# Side-chain swaps in a minibinder against an archaeal 8-oxo-dGTP diphosphatase

The site on this archaeal 8-oxo-dGTP diphosphatase posed a problem of mixed chemistry. Aromatic rings lay beside acidic side chains, and a neighbouring strand presented glycines, which offer little but backbone. A binder had to cover nonpolar surface while leaving nearby charges with either water or a partner.

Target sequence: MNPTFVLAYVVESSNRKSVIHEGNILMVRHPDRGWEFPGGHVEEGETPEAALMRELQEEVGGKGTLIAWNTDYYPDGWVGLVSVDSEQVPFDQHFWTVDDKVVSEVRWFDEVPPFTHWDAQEVRDLSVWVDSIELGH

Starting minibinder, 73 residues: SSLRAMAGALAREDDFEDPHRLHLTLFRARRLRELLDAGAEPELPGEERAAFHRAAEEKIVFVEAQIERLRAQ

The predicted pose of the binder on its target:
């Protein structure tokens, strides 16, 4: 039942549309790999929601409200749709840094970030899922 | 070519100590193999297609071994 990893698709609570439908998405910057979803490994004895919120706190400097899980896109991972209050620090900023060993920057994007094909397609595919939640089926 | 970009990104992946990264790499390698098996981008030269298929297969085998190695710790 527990996935190996969790990722967060983070949207603003005031505009929950996906990044491909005039919304925004929050990404973290890895120094060698570039922009990525926030997230990471689910620790032994940790629930997926606890892991997601821990990773958000560590990598983004804040957390939000879990809206839904996608448990089907990745065989070994779950993607959580998370809404954050864009009037609260740090989410009221366009970009910021955190005291984290790996993540060097956090940033809001209003378009699919400049990735290799894998990451861009994964963001587009998951955005379709996000839109299905916000548009009510 | 999207297949070239996918193969290139897969080749650049080098973190084999993080289970999260290993599982993402496995997912992506299997996806590349799936697209190649389905005949995606038929204009891709046959030798290049064959090379990407071998690379995906080799990456799958290698990554599966790393996942098992970490599980046995």
């Amino acid at each position: 039942m527990n996935p190996t990893f969790v990722l967060a698709y983070v949207v603003e609570s005031s505009n929950r549309k996906s990044v491909i439908h005039e919304g925004n998405i929050l990404m973290v910057r890895h120094p060698d790999r570039g922009w990525e979803f926030p997230g990471g490994h689910v620790e032994e004895g940790e629930t997926p929601e606890a892991a997601l919120m821990r990773e958000l706190q560590e990598e983004v400097g804040g957390k939000g409200t879990l809206i839904a899980w996608n448990t089907d896109y990745y065989p070994d991972g779950w993607v959580g749709l998370v809404s954050v209050d864009s009037e609260q620090v740090p989410f009221d900023q366009h970009f910021w840094t955190v005291d984290d060993k790996v993540v060097s920057e956090v940033r809001w994007f209003d378009e699919v970030p400049p990735f290799t094909h894998w990451d861009a397609q994964e963001v587009r595919d998951l955005s379709v899922w996000v839109d299905s939640i916000e548009l009510g089926h | 070519s999207s297949l070239r970009a996918m193969a290139g990104a897969l080749a650049r992946e080098d973190d084999f100590e993080d289970p999260h990264r290993l599982h993402l790499t496995l997912f992506r390698a299997r996806r590349l193999r799936e697209l190649l098996d389905a005949g995606a981008e038929p204009e891709l030269p046959g030798e290049e297609r064959a090379a990407f298929h071998r690379a995906a297969e080799e990456k799958i085998v290698f990554v599966e071994a790393q996942i098992e190695r970490l599980r046995a710790q």

All structures and binding effects were computed, and none was measured. Each round made one swap in the current lead, the best design up to that point, and compared the variant with it.

## Round 1: L32K

Carrying L32K, the binder was predicted to be far weaker than the starting design. L32, on binder helix 2, had rested against the target's W118, and the lysine variant could not be placed reliably on the target. Trading a branched hydrocarbon for a flexible, charged chain probably spoiled the packing against the indole ring. Leucine stayed.

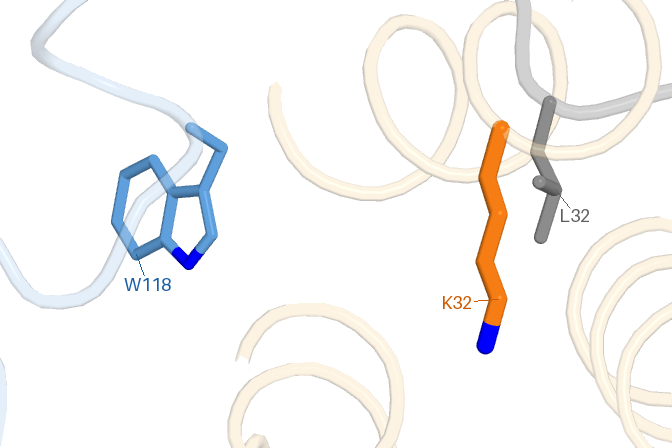
L32K beside target W118, with the old side chain in gray, the new one in orange and the target in blue. Each close-up shows one of several predicted models, with close polar atoms joined by dashes; the description keeps to bonds found in a majority of the models.

## Round 2: F27R

F27R underperformed the current lead by a wide margin in the prediction and was dropped. On helix 2, the binder's F27 had nestled among target Y73, Y74, P75 and E122. With arginine, no dependable bound arrangement emerged. Although arginine could in principle pair with E122, it was presumably a poor substitute for a nonpolar ring among tyrosines and a proline.

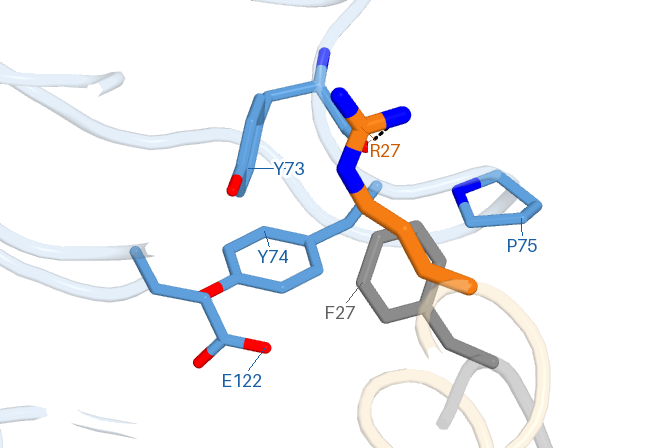
F27R with target Y73, Y74, P75 and E122.

## Round 3: F27N

With F27N introduced, binding was expected to weaken sharply. The model could not settle on a complex, so the new contacts were unknown. Asparagine is small and polar, and it likely left much of the surface of target Y73, Y74 and P75 uncovered. A neutral replacement had also fared badly, suggesting that arginine's charge was not the whole problem. F27 remained.

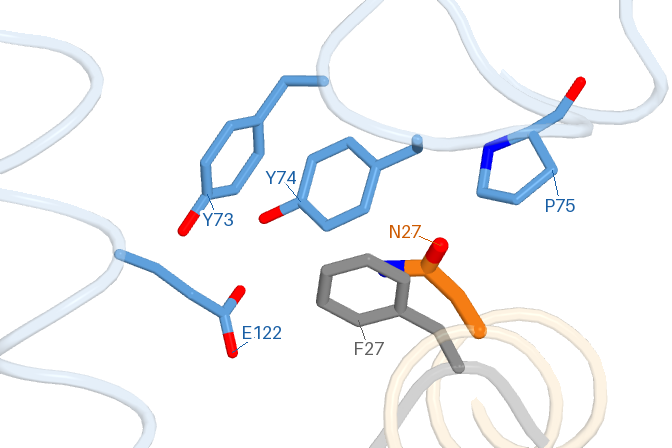
F27N with target Y73, Y74, P75 and E122.

## Round 4: R28E

After R28E, the binder's modelled hold was far looser than the current lead's. R28, on binder helix 2, had lain against target W118 while forming salt bridges with D119 and E122. The variant had no trustworthy placement and was discarded. Reversing the charge plausibly turned attraction to those carboxylates into repulsion.

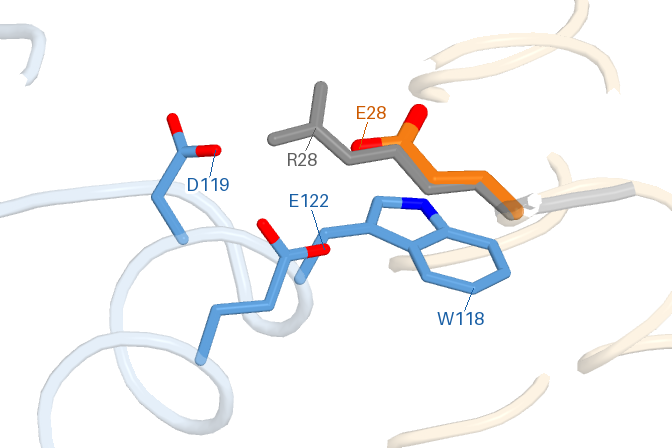
R28E, laid onto the earlier design's pose, with target W118, D119 and E122.

## Round 5: R28L

For R28L, the computed call was much worse, and the lead was unchanged. The position of the binder on the target became uncertain. Leucine brings no repelling charge and can pack against tryptophan, but it cannot pair with target D119 or E122. Nonpolar contact alone therefore seemed insufficient here.

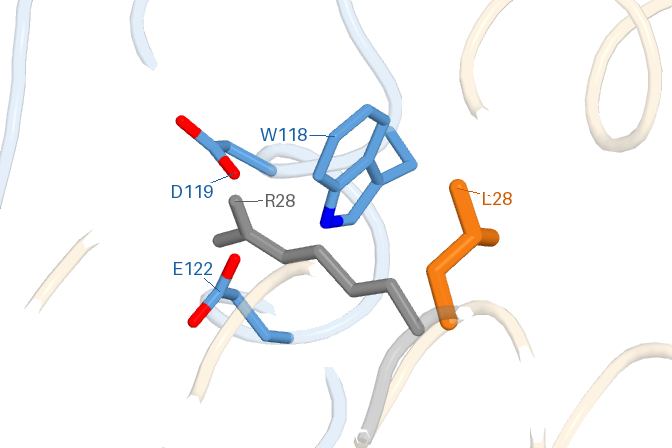
R28L with target W118, D119 and E122.

## Round 6: R28V

Carrying R28V, the design was predicted to bind far more weakly than the current lead and was set aside. No convincing complex was obtained. Valine lacks the reach and charge that arginine had used against target W118, D119 and E122, which probably accounted for the loss. Its branching near the backbone is also unfavourable in a helix.

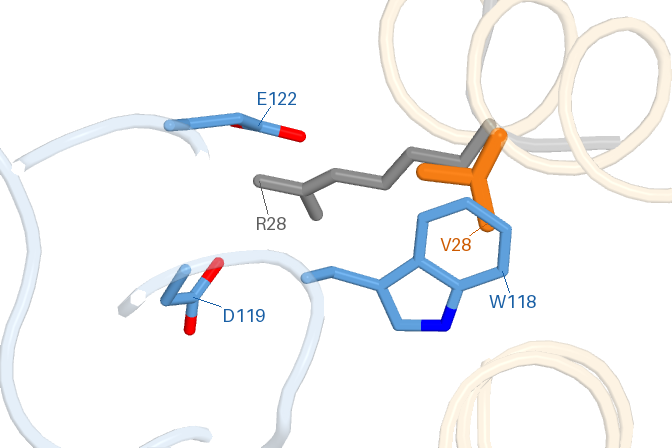
R28V, superimposed on the earlier design's pose, with target W118, D119 and E122.

## Round 7: E13Y

E13Y roughly matched the current lead in the prediction and was not kept. E13, in a binder loop, had only grazed target R33, and tyrosine found no lasting partner. Elsewhere, binder M6 gave up its packing on H117 and W118 and its backbone hydrogen bond to W118, meeting D119 instead, while binder R28 added packing against E122. These shifts apparently balanced out or mattered little.

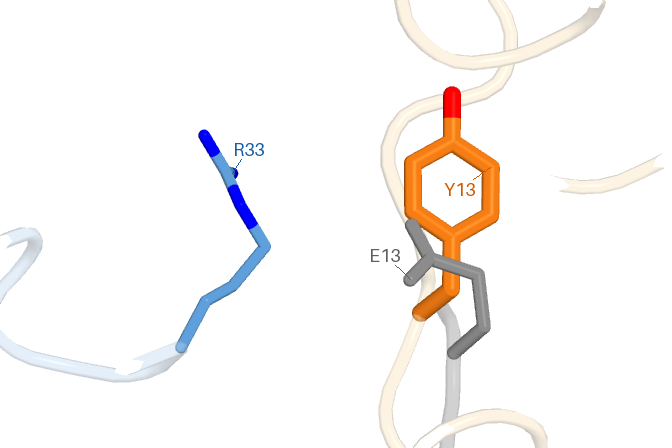
E13Y with target R33.

## Round 8: R28Y

When R28Y was introduced, predicted binding fell steeply, and no reliable bound geometry remained. Tyrosine offered a ring for target W118 and a hydroxyl for hydrogen bonding, but no positive charge for D119 and E122. Acidic, aliphatic and aromatic replacements had now all lost heavily, pointing to arginine's combination of length and charge. The lead kept R28.

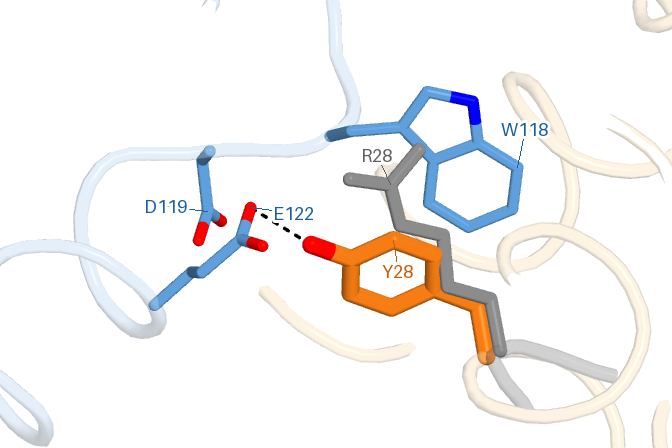
R28Y with target W118, D119 and E122.

## Round 9: H20M

After H20M, the binder was modelled to hold the target more tightly, and this variant became the current lead. H20, early in binder helix 2, had touched target F5 and G40. Methionine preserved those contacts and extended to G39. A flexible, nonpolar chain may lie more closely than an imidazole ring along the exposed backbone of glycines.

The contacts of binder helix 1 changed too. A9 and R12 came against target H117, and R12 hydrogen-bonded to the backbone of T116, while M6 lost its contacts with H117 and W118.

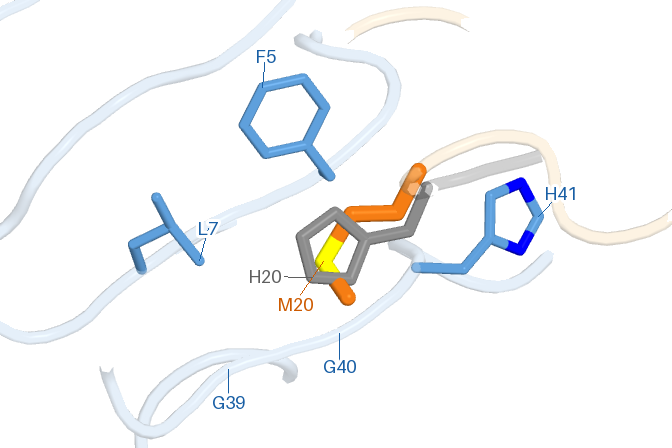
H20M with target F5, L7, G39, G40 and H41.

## Round 10: R31M

The computed call on R31M was worse, so arginine stayed. In the starting design, R31 on binder helix 2 had leaned on target W118, but in the current lead it hydrogen-bonded to Y73 and formed salt bridges with D119, E122 and D125. Methionine replaced that network with packing on W118. Helix 1 also reverted, with M6 regaining its earlier contacts as A9 and R12 lost theirs. The likeliest cost was the removal of a positive charge from an acidic patch.

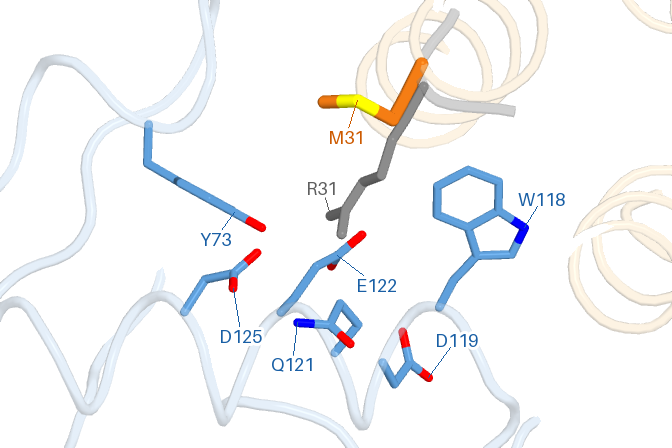
R31M with target Y73, W118, D119, Q121, E122 and D125.

## Round 11: R12F

R12F stood about level with the current lead in predicted binding and was not carried forward. On binder helix 1, phenylalanine maintained the contact with target H117, gave up the hydrogen bond to the T116 backbone and added packing against R33. The new ring contact may have offset the lost polar one.

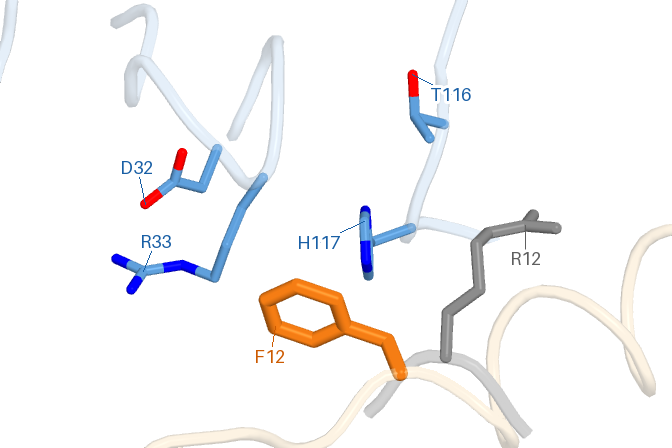
R12F with target D32, R33, T116 and H117.

## Round 12: M20I

With M20I in place, binding was expected to be far weaker, and methionine was retained. Isoleucine still met target F5 and G40 but touched H41 in place of G39. Further along the binder, F27 lost contact with P75 and R31 lost its salt bridge to D119, although R28 gained a hydrogen bond to the H117 backbone.

Both side chains are nonpolar, so shape was the probable cause. Unlike methionine and histidine, isoleucine branches right beside the backbone, which may have disturbed the seating of helix 2.

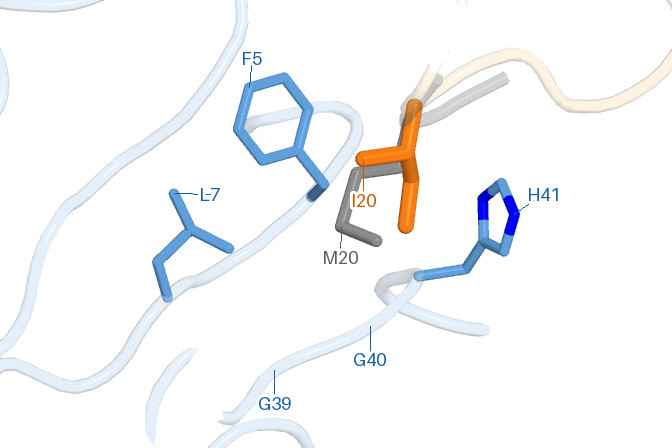
M20I with target F5, L7, G39, G40 and H41.

## Round 13: A40E

After A40E, the modelled grip was about as tight as before, and the lead did not change. Neither alanine nor glutamate at this binder loop position made persistent contact with the target. Binder M6 again picked up target H117 and W118 while A9 and R12 let go. Local contacts did not explain this distant shift, but the level outcome suggested that the two arrangements of helix 1 were of similar worth.

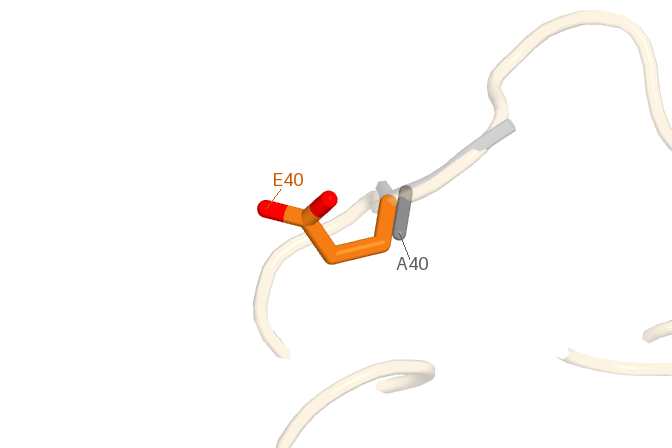
A40E, with no target residue near enough to be drawn.

## Round 14: A9I

For A9I, the computed call was better, and the swap joined H20M in the current lead. A9, on binder helix 1, had reached only target H117, whereas isoleucine spanned H117, W118 and D119. The larger hydrocarbon probably filled space against this loop that a methyl group had left open. The side chain that had been costly at position 20 thus suited a different local shape.

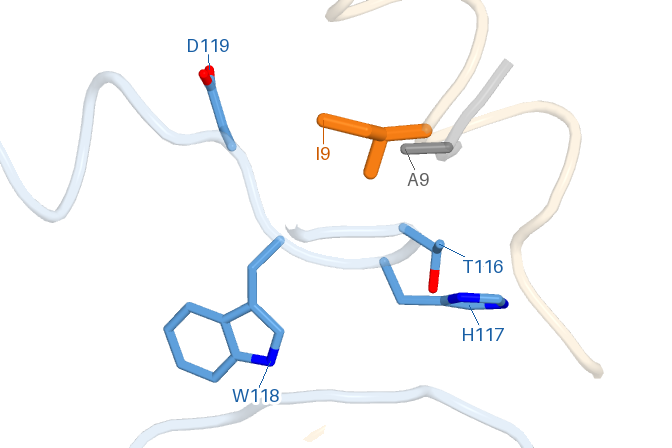
A9I with target T116, H117, W118 and D119.

## Round 15: F27R

Carrying F27R, now on the A9I/H20M background, the binder was again predicted to be far weaker than the current lead. Phenylalanine had still been seated against target Y73, Y74, P75 and E122, and the arginine variant yielded no credible docked structure. The gains elsewhere apparently could not make up for losing this ring, and the swap was rejected.

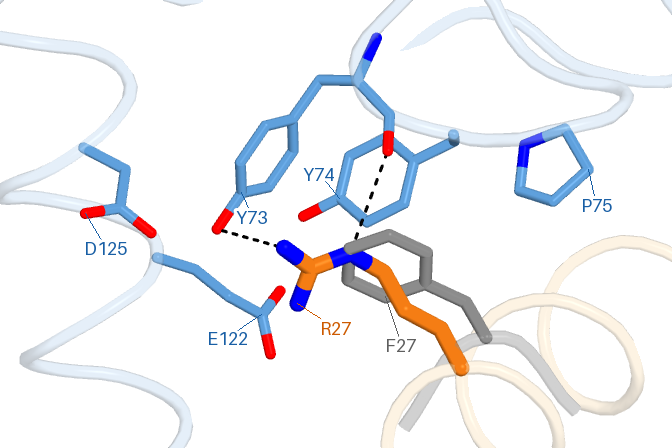
F27R with target Y73, Y74, P75, E122 and D125.

## Round 16: S2H

S2H outperformed the current lead in the prediction and was carried forward with A9I/H20M. S2, at the beginning of binder helix 1, had touched target H117 in the starting design but by now had no stable partner. Histidine hydrogen-bonded to D119 and lay against D119 and Q121. Its longer reach and polar ring likely let it extend the interface while satisfying a carboxylate.

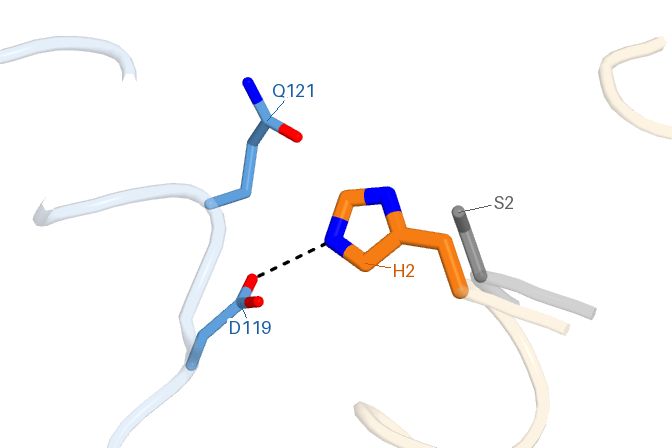
S2H with target D119 and Q121.

## Round 17: I9M

With I9M introduced, binding was expected to stay about the same, so isoleucine remained. Methionine covered the same target residues, H117, W118 and D119. Binder R12 added packing on T116, E13 made a backbone hydrogen bond to H117, and R21 hydrogen-bonded to the H117 backbone. These additions brought no clear benefit, and either large nonpolar side chain seemed adequate at position 9.

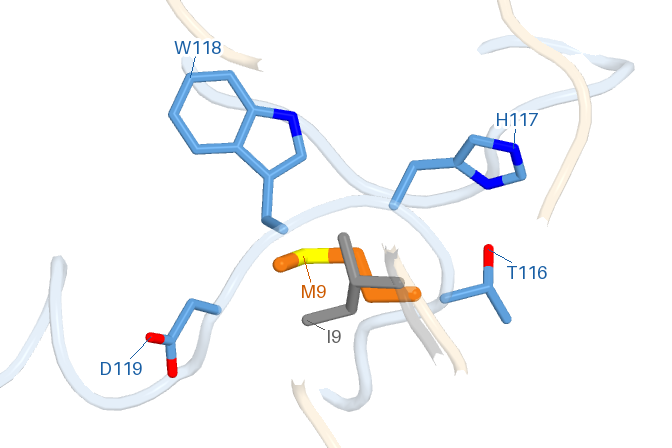
I9M with target T116, H117, W118 and D119.

## The final design: S2H/A9I/H20M

The best design of the series carried S2H/A9I/H20M. It ranked far above the start in predicted binding, and its interface was modelled with confidence.

Final sequence: SHLRAMAGILAREDDFEDPMRLHLTLFRARRLRELLDAGAEPELPGEERAAFHRAAEEKIVFVEAQIERLRAQ

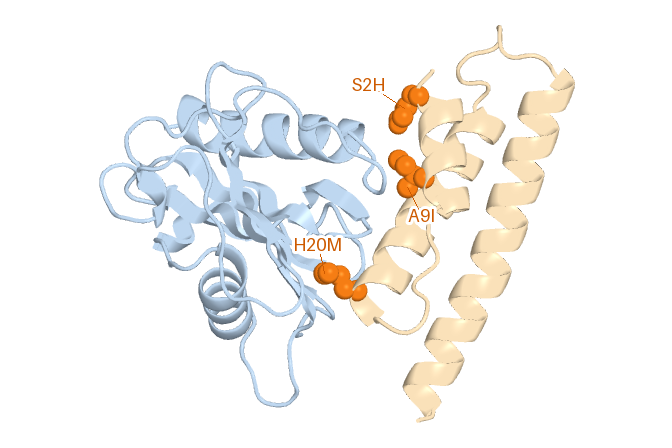
The whole final complex, with the target in pale blue, the binder in pale orange and the side chains that differ from the start as orange spheres.

## What this target wants from a binder

The predictions favoured an interface carried by binder helix 2. They preferred phenylalanine at 27 against target Y73, Y74 and P75, arginine at 28 across W118 and E122, and arginine at 31 between Y73 and the acidic patch around D125. Position 20 did best with flexible, unbranched methionine over target F5, G39 and G40, and position 32 with leucine. Binder P19, R21, H23 and L24 also lined the interface, with R21 pairing with target E36 and H23 hydrogen-bonding to D76, but they were never varied, so their importance was untested.

On helix 1, the predictions favoured side chains long enough to reach the target's stretch from H117 to Q121: a sizeable nonpolar residue at 9, either isoleucine or methionine, and a hydrogen-bonding histidine at 2. The swaps tried at binder positions 12, 13 and 40 made little difference.

The changes to avoid, by these predictions, were a charged or small polar residue in place of the ring at 27, loss of the positive charge at 28 or 31, lysine at 32, and isoleucine's early branching at 20.